User: How does a binder grip a surface where exposed aromatic and aliphatic side chains lie among aspartates and arginines? It has to cover the greasy patches without burying charges that have no partner. The target is a bacterial nucleotidyltransferase domain protein, and the binder is a 94-residue minibinder.

Target: MNAAMRDRQDIVNKIKESLVKVYNPSSIYIFVSYAWGTPDEDSDLDFAVIVPDSDLTMAERIRLSYKDLWGIGIPTDILVYTESEIQERLQYKSSLQYKIIHEGSKIYEAA

Starting binder: SKEEAAKFAVFLGFKMRKYLRVDASKITEDSEPYLAMLLALVEDAANNDELKAAVKEMGLGDSIKRMKKLLDEMIKLGKNPEIAKKIKKSLEKI

Computed backbone of the complex, before any changes:
Amino acid sequence: MNAAMRDRQDIVNKIKESLVKVYNPSSIYIFVSYAWGTPDEDSDLDFAVIVPDSDLTMAERIRLSYKDLWGIGIPTDILVYTESEIQERLQYKSSLQYKIIHEGSKIYEAA
Amino acid sequence: SKEEAAKFAVFLGFKMRKYLRVDASKITEDSEPYLAMLLALVEDAANNDELKAAVKEMGLGDSIKRMKKLLDEMIKLGKNPEIAKKIKKSLEKI
């Protein structure tokens, strides 16, 4: 395993810990679009944070944590959904939400 | 601080480059959360002189111009036009 792959795992863990602290989420998924190839081709890692509910817009939710992301220096995206926002879209197999849940990897779940 | 503003400008540049690879015709309602991330960054840059200065120092002017063109095409095609208008409005302040 090369140093870049180990460093990527450390970065994922740091982002996960920050997201848990900021959002106290139900779950967190990571996923990638492979339209551009394998992970070692500088593809973005995207995080989907699922919270029980929220009165905030998506942009307002994201603003709560993005300073932690820019400090790390990797171009990653954070998507912050409520449980109902995810559930509403799961019926559509072509939706981003369906792909996140079924093709992504759950890296955190609240007890 | 000036160091954190520089990191912000690098991060914003990465985001704009990602979206500039996407043709406006390919943007869908699934794009909305990604556009929300961009909006949050651009609103902060528009309203913070230190961030605005860092964006200038990073040389992001061409990327901003190209992003405005992409946003104009999105609005013309009816692709997420409300958030595209908000992003464009904030970019004009930078």

Advisor: Two binder helices share that job. Helix 1 lays phenylalanines against target Leu69, Trp70 and Pro75 and points lysines at target Asp77. Helix 2 covers target Met58, Ile62, Tyr66 and Leu79, with acidic side chains meeting target Arg63 and Arg89. All structures and outcomes here are computed, and only experiments could confirm them.

User: What does Tyr34Leu do?

Advisor: Binder Tyr34, on helix 2, hydrogen-bonds to target Asp46 and rests against Asp77 and Leu79. Predicted binding is essentially unchanged, so the start remains the running best. Leucine contacts target Trp36, Asp77, Leu79 and Leu96, and this packing may offset the lost hydrogen bond.

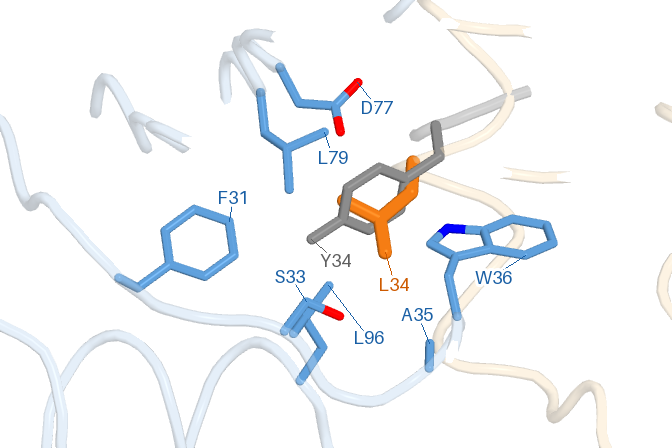
Tyr34Leu near target Trp36, Asp77, Leu79 and Leu96, with the old side chain gray, the new one orange and target residues blue. The close-ups each come from a single predicted structure, whose polar contacts are dashed; a bond that most other predictions lack is treated as absent in the text.

User: And Phe8Glu/Phe11Met, on helix 1?

Advisor: Both rings touch target Trp70, and binder Phe11 also reaches target Leu69. The modelled interaction gets weaker. The glutamate hydrogen-bonds to target Tyr66 and the methionine lies against target Pro75. Uncovering the tryptophan probably costs more than these contacts return.

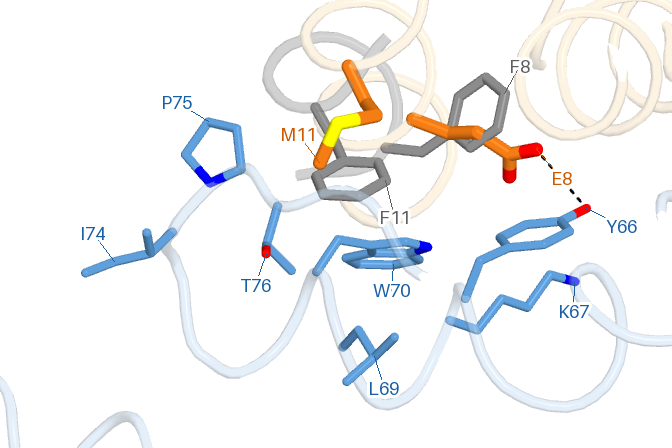
Phe8Glu/Phe11Met with target Tyr66, Leu69, Trp70 and Pro75.

User: What about Lys7Glu/Tyr19His?

Advisor: On helix 1, the lysine only grazes target Trp70 and Gly71, and the tyrosine brushes target Asp77. Predicted affinity is lower. Glutamate stays peripheral, histidine meets target Trp36, and binder Ala40 loses its packing against target Arg63. These small shifts do not clearly explain the drop.

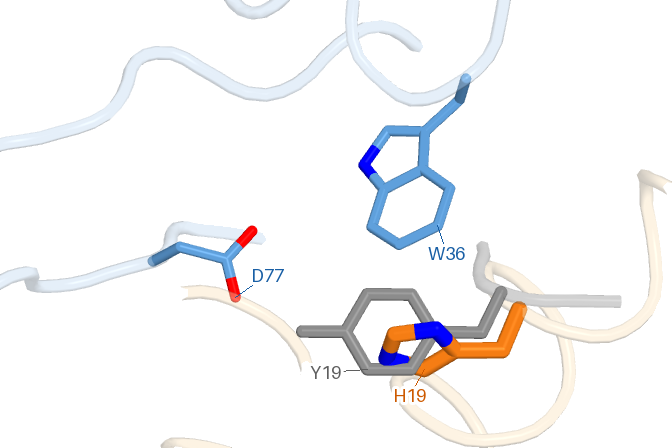
Tyr19His beside target Trp36 and Asp77.

User: How does Ala36Gln fare?

Advisor: This helix 2 alanine sits against target Met58 and Ala59. By the model, the variant is about as likely to bind as the start, and it is not kept. Glutamine retains both neighbours, suggesting room for a longer side chain but little reward.

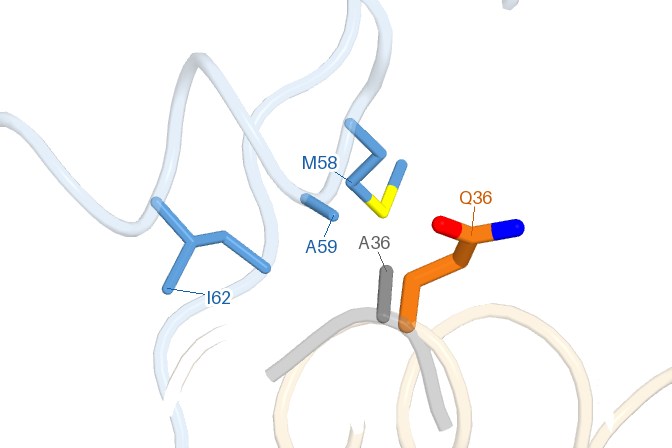
Ala36Gln with target Met58, Ala59 and Ile62.

User: And Ala40Asp, one turn along?

Advisor: Binder Ala40 nestles against target Arg63 and Tyr66, its backbone hydrogen-bonded to the arginine. Predicted binding is reduced. Aspartate forms a salt bridge with that arginine but leaves the tyrosine, and the binder's polar links to target Arg89 and Leu96 disappear. The spot seems to suit nonpolar packing better than a charge.

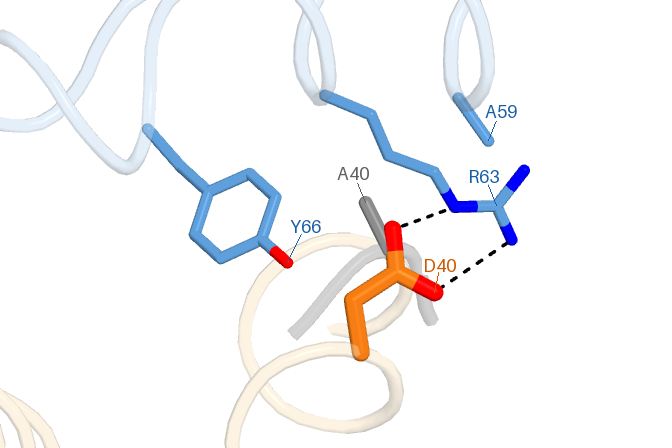
Ala40Asp among target Ala59, Arg63 and Tyr66.

User: What happens with Glu29Asn?

Advisor: Binder Glu29, early in helix 2, forms a salt bridge with target Arg89. Predicted affinity holds about level, and the start stays the running best. Asparagine finds no lasting partner, while binder Arg21 pairs with target Asp42. Either the original bridge is worth little or the new one may compensate.

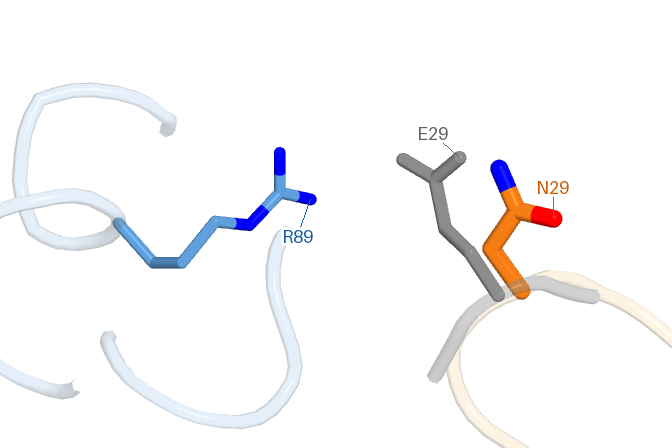
Glu29Asn beside target Arg89.

User: What about Lys15Arg/Ala36Lys?

Advisor: Binder Lys15, on helix 1, pairs with target Asp77 and hydrogen-bonds to the backbone of target Thr76, while the alanine touches target Met58 and Ala59. This variant is less likely to bind, by the model. Its placement on the target is uncertain, so contacts cannot explain the loss or single out either mutation.

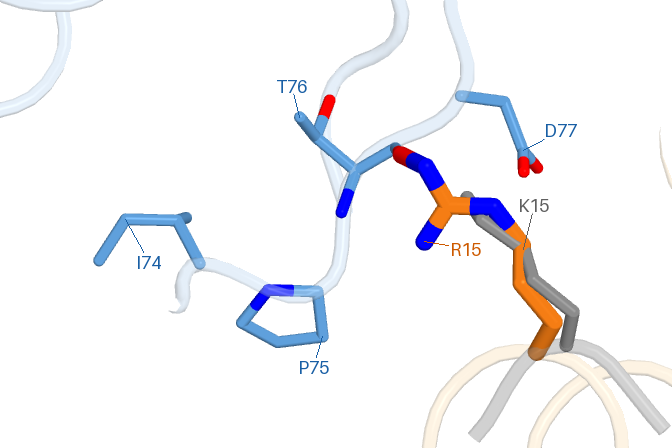
Lys15Arg with target Pro75, Thr76 and Asp77.

User: And Asp44Trp?

Advisor: Binder Asp44, on helix 2, makes a salt bridge with target Arg63 and a hydrogen bond to target Tyr66. The modelled interaction weakens. Tryptophan leans on both and reaches target Trp70, but the added surface apparently cannot replace those polar bonds.

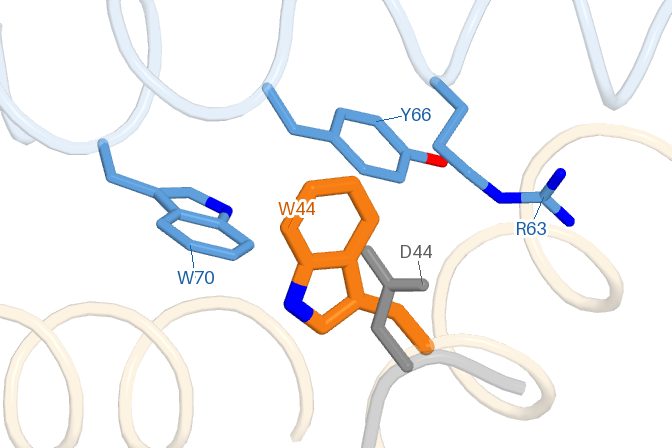
Asp44Trp among target Arg63, Tyr66 and Trp70.

User: How about Phe8Lys/Asp30Met?

Advisor: Binder Phe8 lies on target Trp70, and Asp30, on binder helix 2, hydrogen-bonds to the backbone of target Leu96. Predicted affinity falls. Lysine still touches the tryptophan, and methionine contacts target Tyr34, Leu96 and Lys99. Losing the ring, the hydrogen bond or both could be responsible.

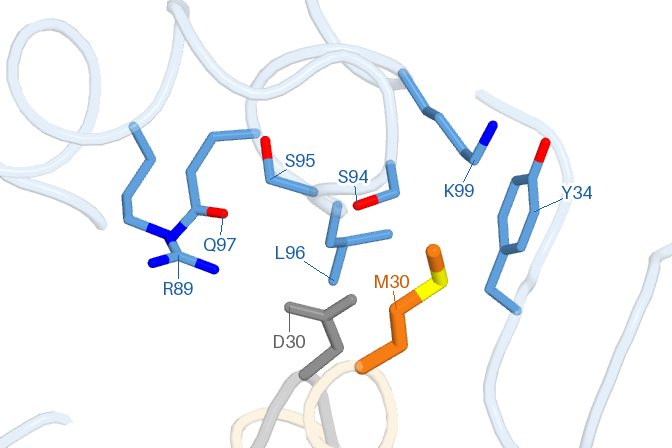
Asp30Met near target Tyr34, Leu96 and Lys99.

User: What does Phe8Ser/Leu41Phe do?

Advisor: It replaces the same ring on target Trp70, along with a helix 2 leucine touching target Tyr66. The pair reduces predicted binding. Serine makes no stable contact, and the new phenylalanine meets the tryptophan instead. A ring supplied from helix 2 may be a poor substitute, though neither mutation is isolated.

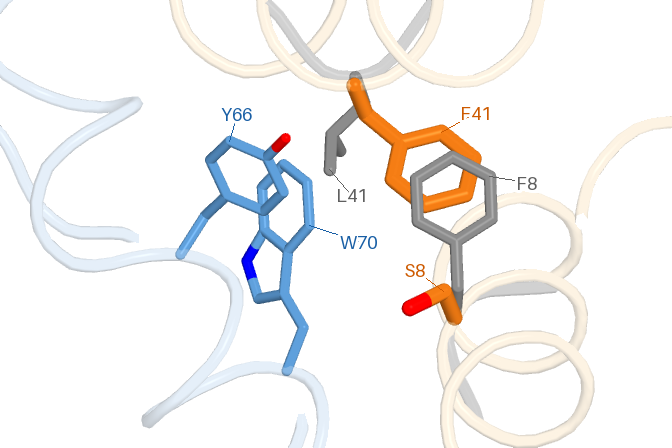
Phe8Ser/Leu41Phe with target Tyr66 and Trp70.

User: And Glu29Asp/Met37Arg?

Advisor: The glutamate pairs with target Arg89, and binder Met37, midway along helix 2, presses against target Ile62. The modelled interaction gets much weaker. No reliable bound arrangement emerges. Since binder position 29 tolerates asparagine, the likelier cause is arginine's charge entering a hydrophobic patch.

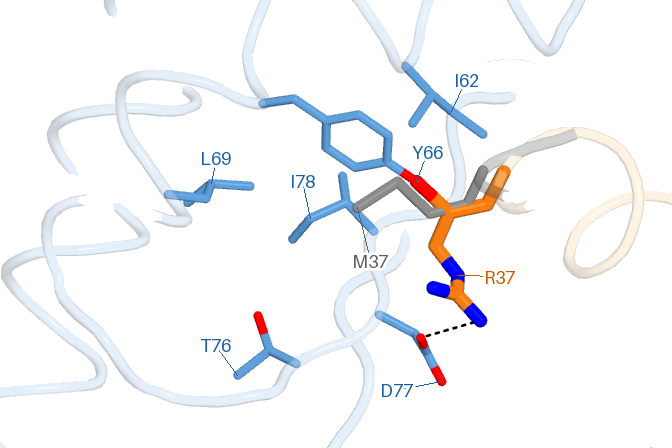
Met37Arg near target Ile62, Tyr66 and Ile78.

User: What about Phe11Leu/Phe14Met?

Advisor: On helix 1, binder Phe11 covers target Leu69 and Trp70, and binder Phe14 covers target Pro75. Predicted binding is about the same, leaving the start in place. Leucine just skims the tryptophan, while methionine keeps the proline contact. Other hydrophobic side chains appear able to stand in for these rings.

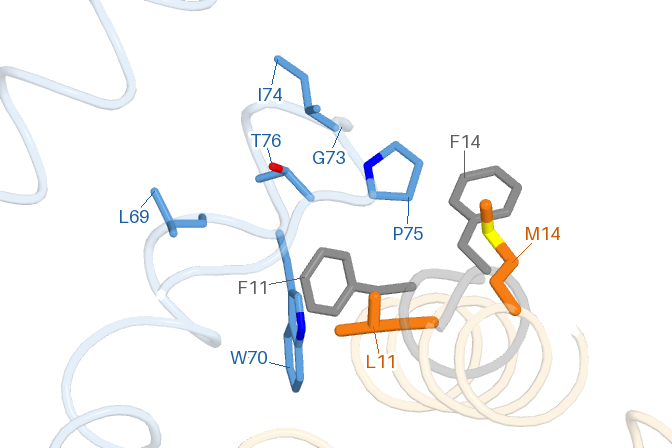
Phe11Leu/Phe14Met with target Leu69, Trp70 and Pro75.

User: How does Ser31His fare?

Advisor: Binder Ser31, on helix 2, has no consistent contact with the target. Predicted binding is improved, and this variant becomes the running best. Histidine hydrogen-bonds to the backbone of target Ala35 and settles against it and target Trp36. The larger side chain probably helps by reaching a loop that serine cannot, without sacrificing existing contacts.

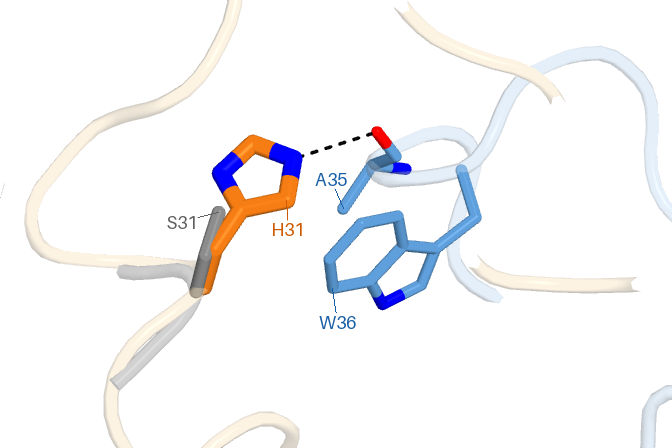
Ser31His beside target Ala35 and Trp36.

User: On that background, what does Tyr19Phe/Ala40Val do?

Advisor: Binder Tyr19 now touches target Trp36 and hydrogen-bonds to target Asp77, while the alanine contacts target Ala59 and Tyr66. Predicted affinity is higher, so both mutations carry forward. Phenylalanine keeps the tryptophan contact without the hydrogen bond, and valine touches target Ala59, Ile62, Arg63 and Tyr66. Fuller nonpolar packing is a plausible reason, but the credit cannot be divided.

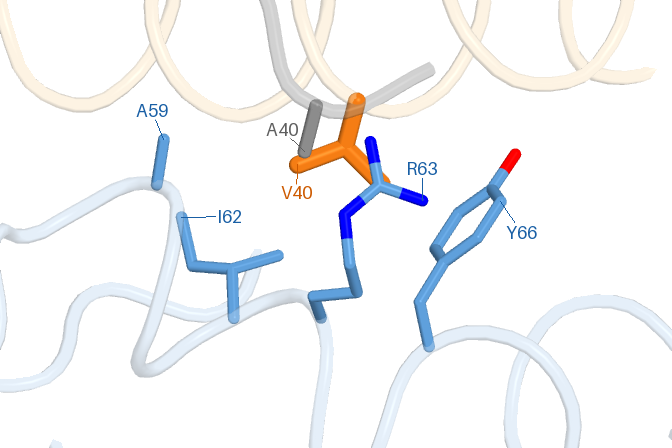
Ala40Val among target Ala59, Ile62, Arg63 and Tyr66.

User: And Lys18Leu/Leu41Lys?

Advisor: Binder Lys18, on helix 1, lies along target Trp36 and forms salt bridges with target Asp44 and Asp77. Binder Leu41 touches target Tyr66. By the model, the variant is far less likely to bind. The new leucine keeps only the tryptophan contact, the new lysine finds no regular partner, and helix 1 loses contacts with target Pro75 and Thr76. Removing a positive charge beside the aspartates probably contributes, as may the lost tyrosine packing.

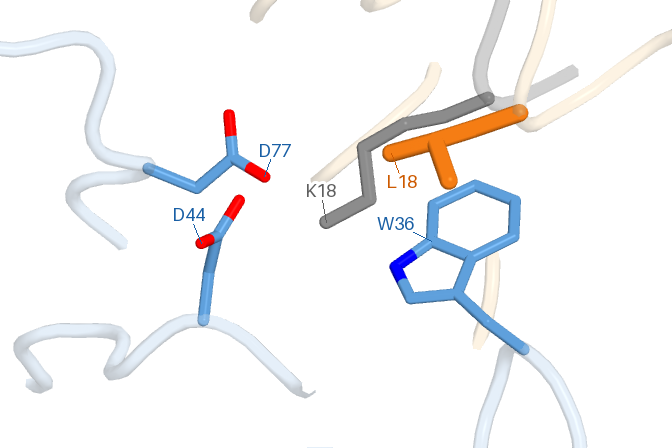
Lys18Leu with target Trp36, Asp44 and Asp77.

User: What happens with Glu29Gln/Met37Tyr?

Advisor: The glutamate bridges to target Arg89, and the methionine contacts target Ile62 and Tyr66. The modelled interaction is about as strong as before, so neither mutation is kept. Glutamine hardly reaches the arginine, while tyrosine keeps methionine's neighbours and adds target Asp77 and Ile78. Binder position 37 seems to accept uncharged bulk.

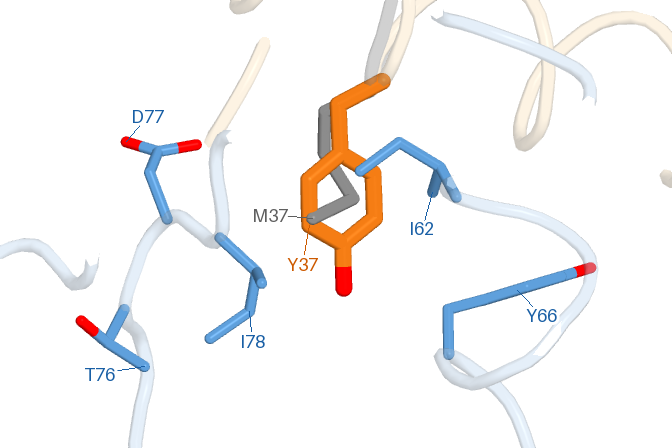
Met37Tyr among target Ile62, Tyr66, Asp77 and Ile78.

User: What about Phe11Leu alone?

Advisor: In the running best, this ring rests on target Trp70 and Pro75. Predicted affinity scarcely moves, and phenylalanine stays. Leucine touches both residues too, again suggesting that aromaticity is optional here.

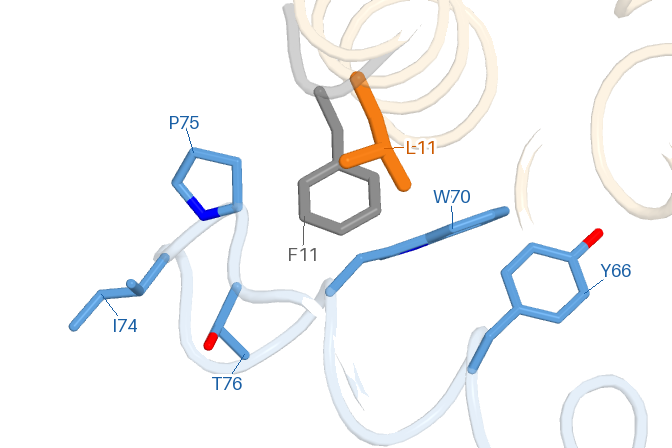
Phe11Leu near target Trp70 and Pro75.

User: And Phe11Tyr/Val40Gly?

Advisor: The phenylalanine has those same partners, and the valine fits among target Ala59, Ile62, Arg63 and Tyr66. Predicted binding is sharply reduced. The new tyrosine keeps target Trp70 and hydrogen-bonds to the backbone of target Thr76, while glycine offers only a backbone hydrogen bond to target Tyr66. Glycine probably leaves a gap and loosens the helix, although the added hydroxyl may also cost something.

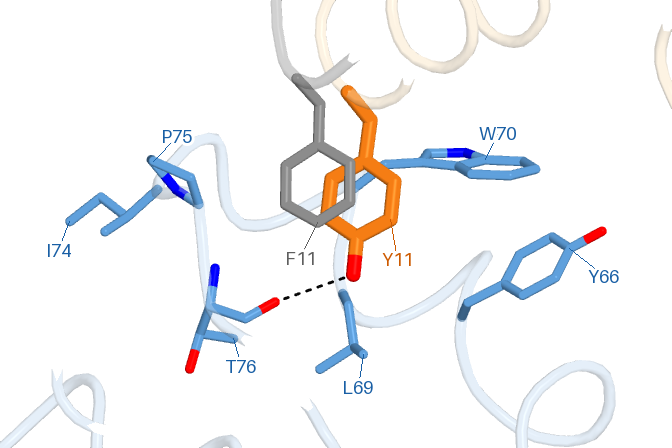
Phe11Tyr near target Trp70, Pro75 and Thr76.

User: How does Lys15Gln/Leu41Thr fare?

Advisor: The lysine engages target Asp77 and the backbone of target Thr76, and the leucine leans on target Tyr66. The modelled interaction gets stronger, making this the running best. Glutamine hydrogen-bonds to the aspartate, and threonine keeps the tyrosine contact. Binder Lys7 now meets target Trp70 and Gly71, while binder Phe11 trades target Pro75 for Leu69. Helix 1 may be seated better, but neither mutation can be credited alone.

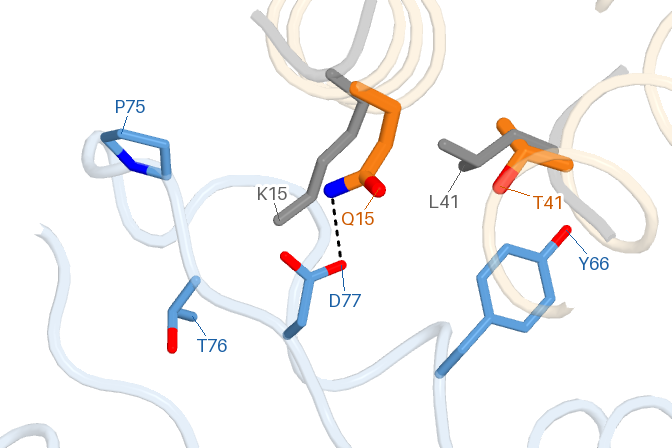
Lys15Gln/Leu41Thr with target Tyr66, Thr76 and Asp77.

User: Which design is best overall?

Advisor: It carries Lys15Gln/Tyr19Phe/Ser31His/Ala40Val/Leu41Thr. Its predicted binding is greatly improved over the start, and its interface is modelled with confidence.

Final binder: SKEEAAKFAVFLGFQMRKFLRVDASKITEDHEPYLAMLLVTVEDAANNDELKAAVKEMGLGDSIKRMKKLLDEMIKLGKNPEIAKKIKKSLEKI

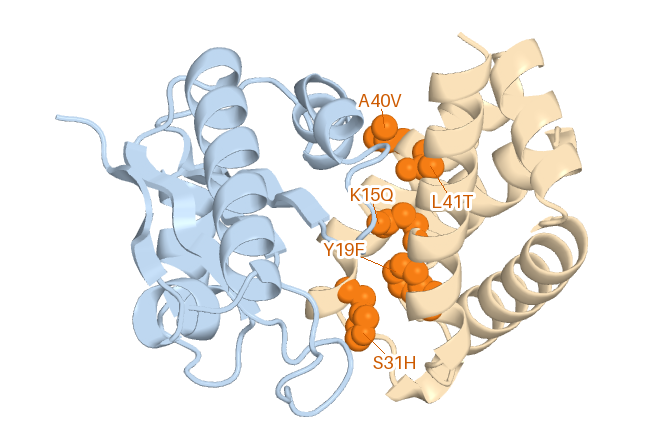
The final complex, with the target pale blue, the binder pale orange and side chains that differ from the start as orange spheres.

User: What does this target want from a binder?

Advisor: The predictions favor hydrophobic cover with well-placed polar partners. On binder helix 1, that means phenylalanine at 8 against target Trp70, nonpolar side chains at 11 and 14, and phenylalanine at 19 against target Trp36. Lysine at binder position 18 supplies a charge for target Asp77, while a neutral hydrogen-bond donor serves at 15.

On binder helix 2, the clearest single gain is histidine at 31, reaching target Ala35 and Trp36. The predictions also favor tyrosine or leucine at binder position 34, a large uncharged residue at 37, a compact nonpolar one such as valine at 40, and threonine or leucine at 41. Aspartate at binder position 44 suits target Arg63 and Tyr66. Binder positions 29 and 36 tolerate neutral amides.

They argue against aspartate at binder position 40 and tryptophan at 44. On the less direct evidence of paired mutations, they also disfavor glycine at 40, positive charge at 37 or 41, and giving up binder Phe8 or Lys18.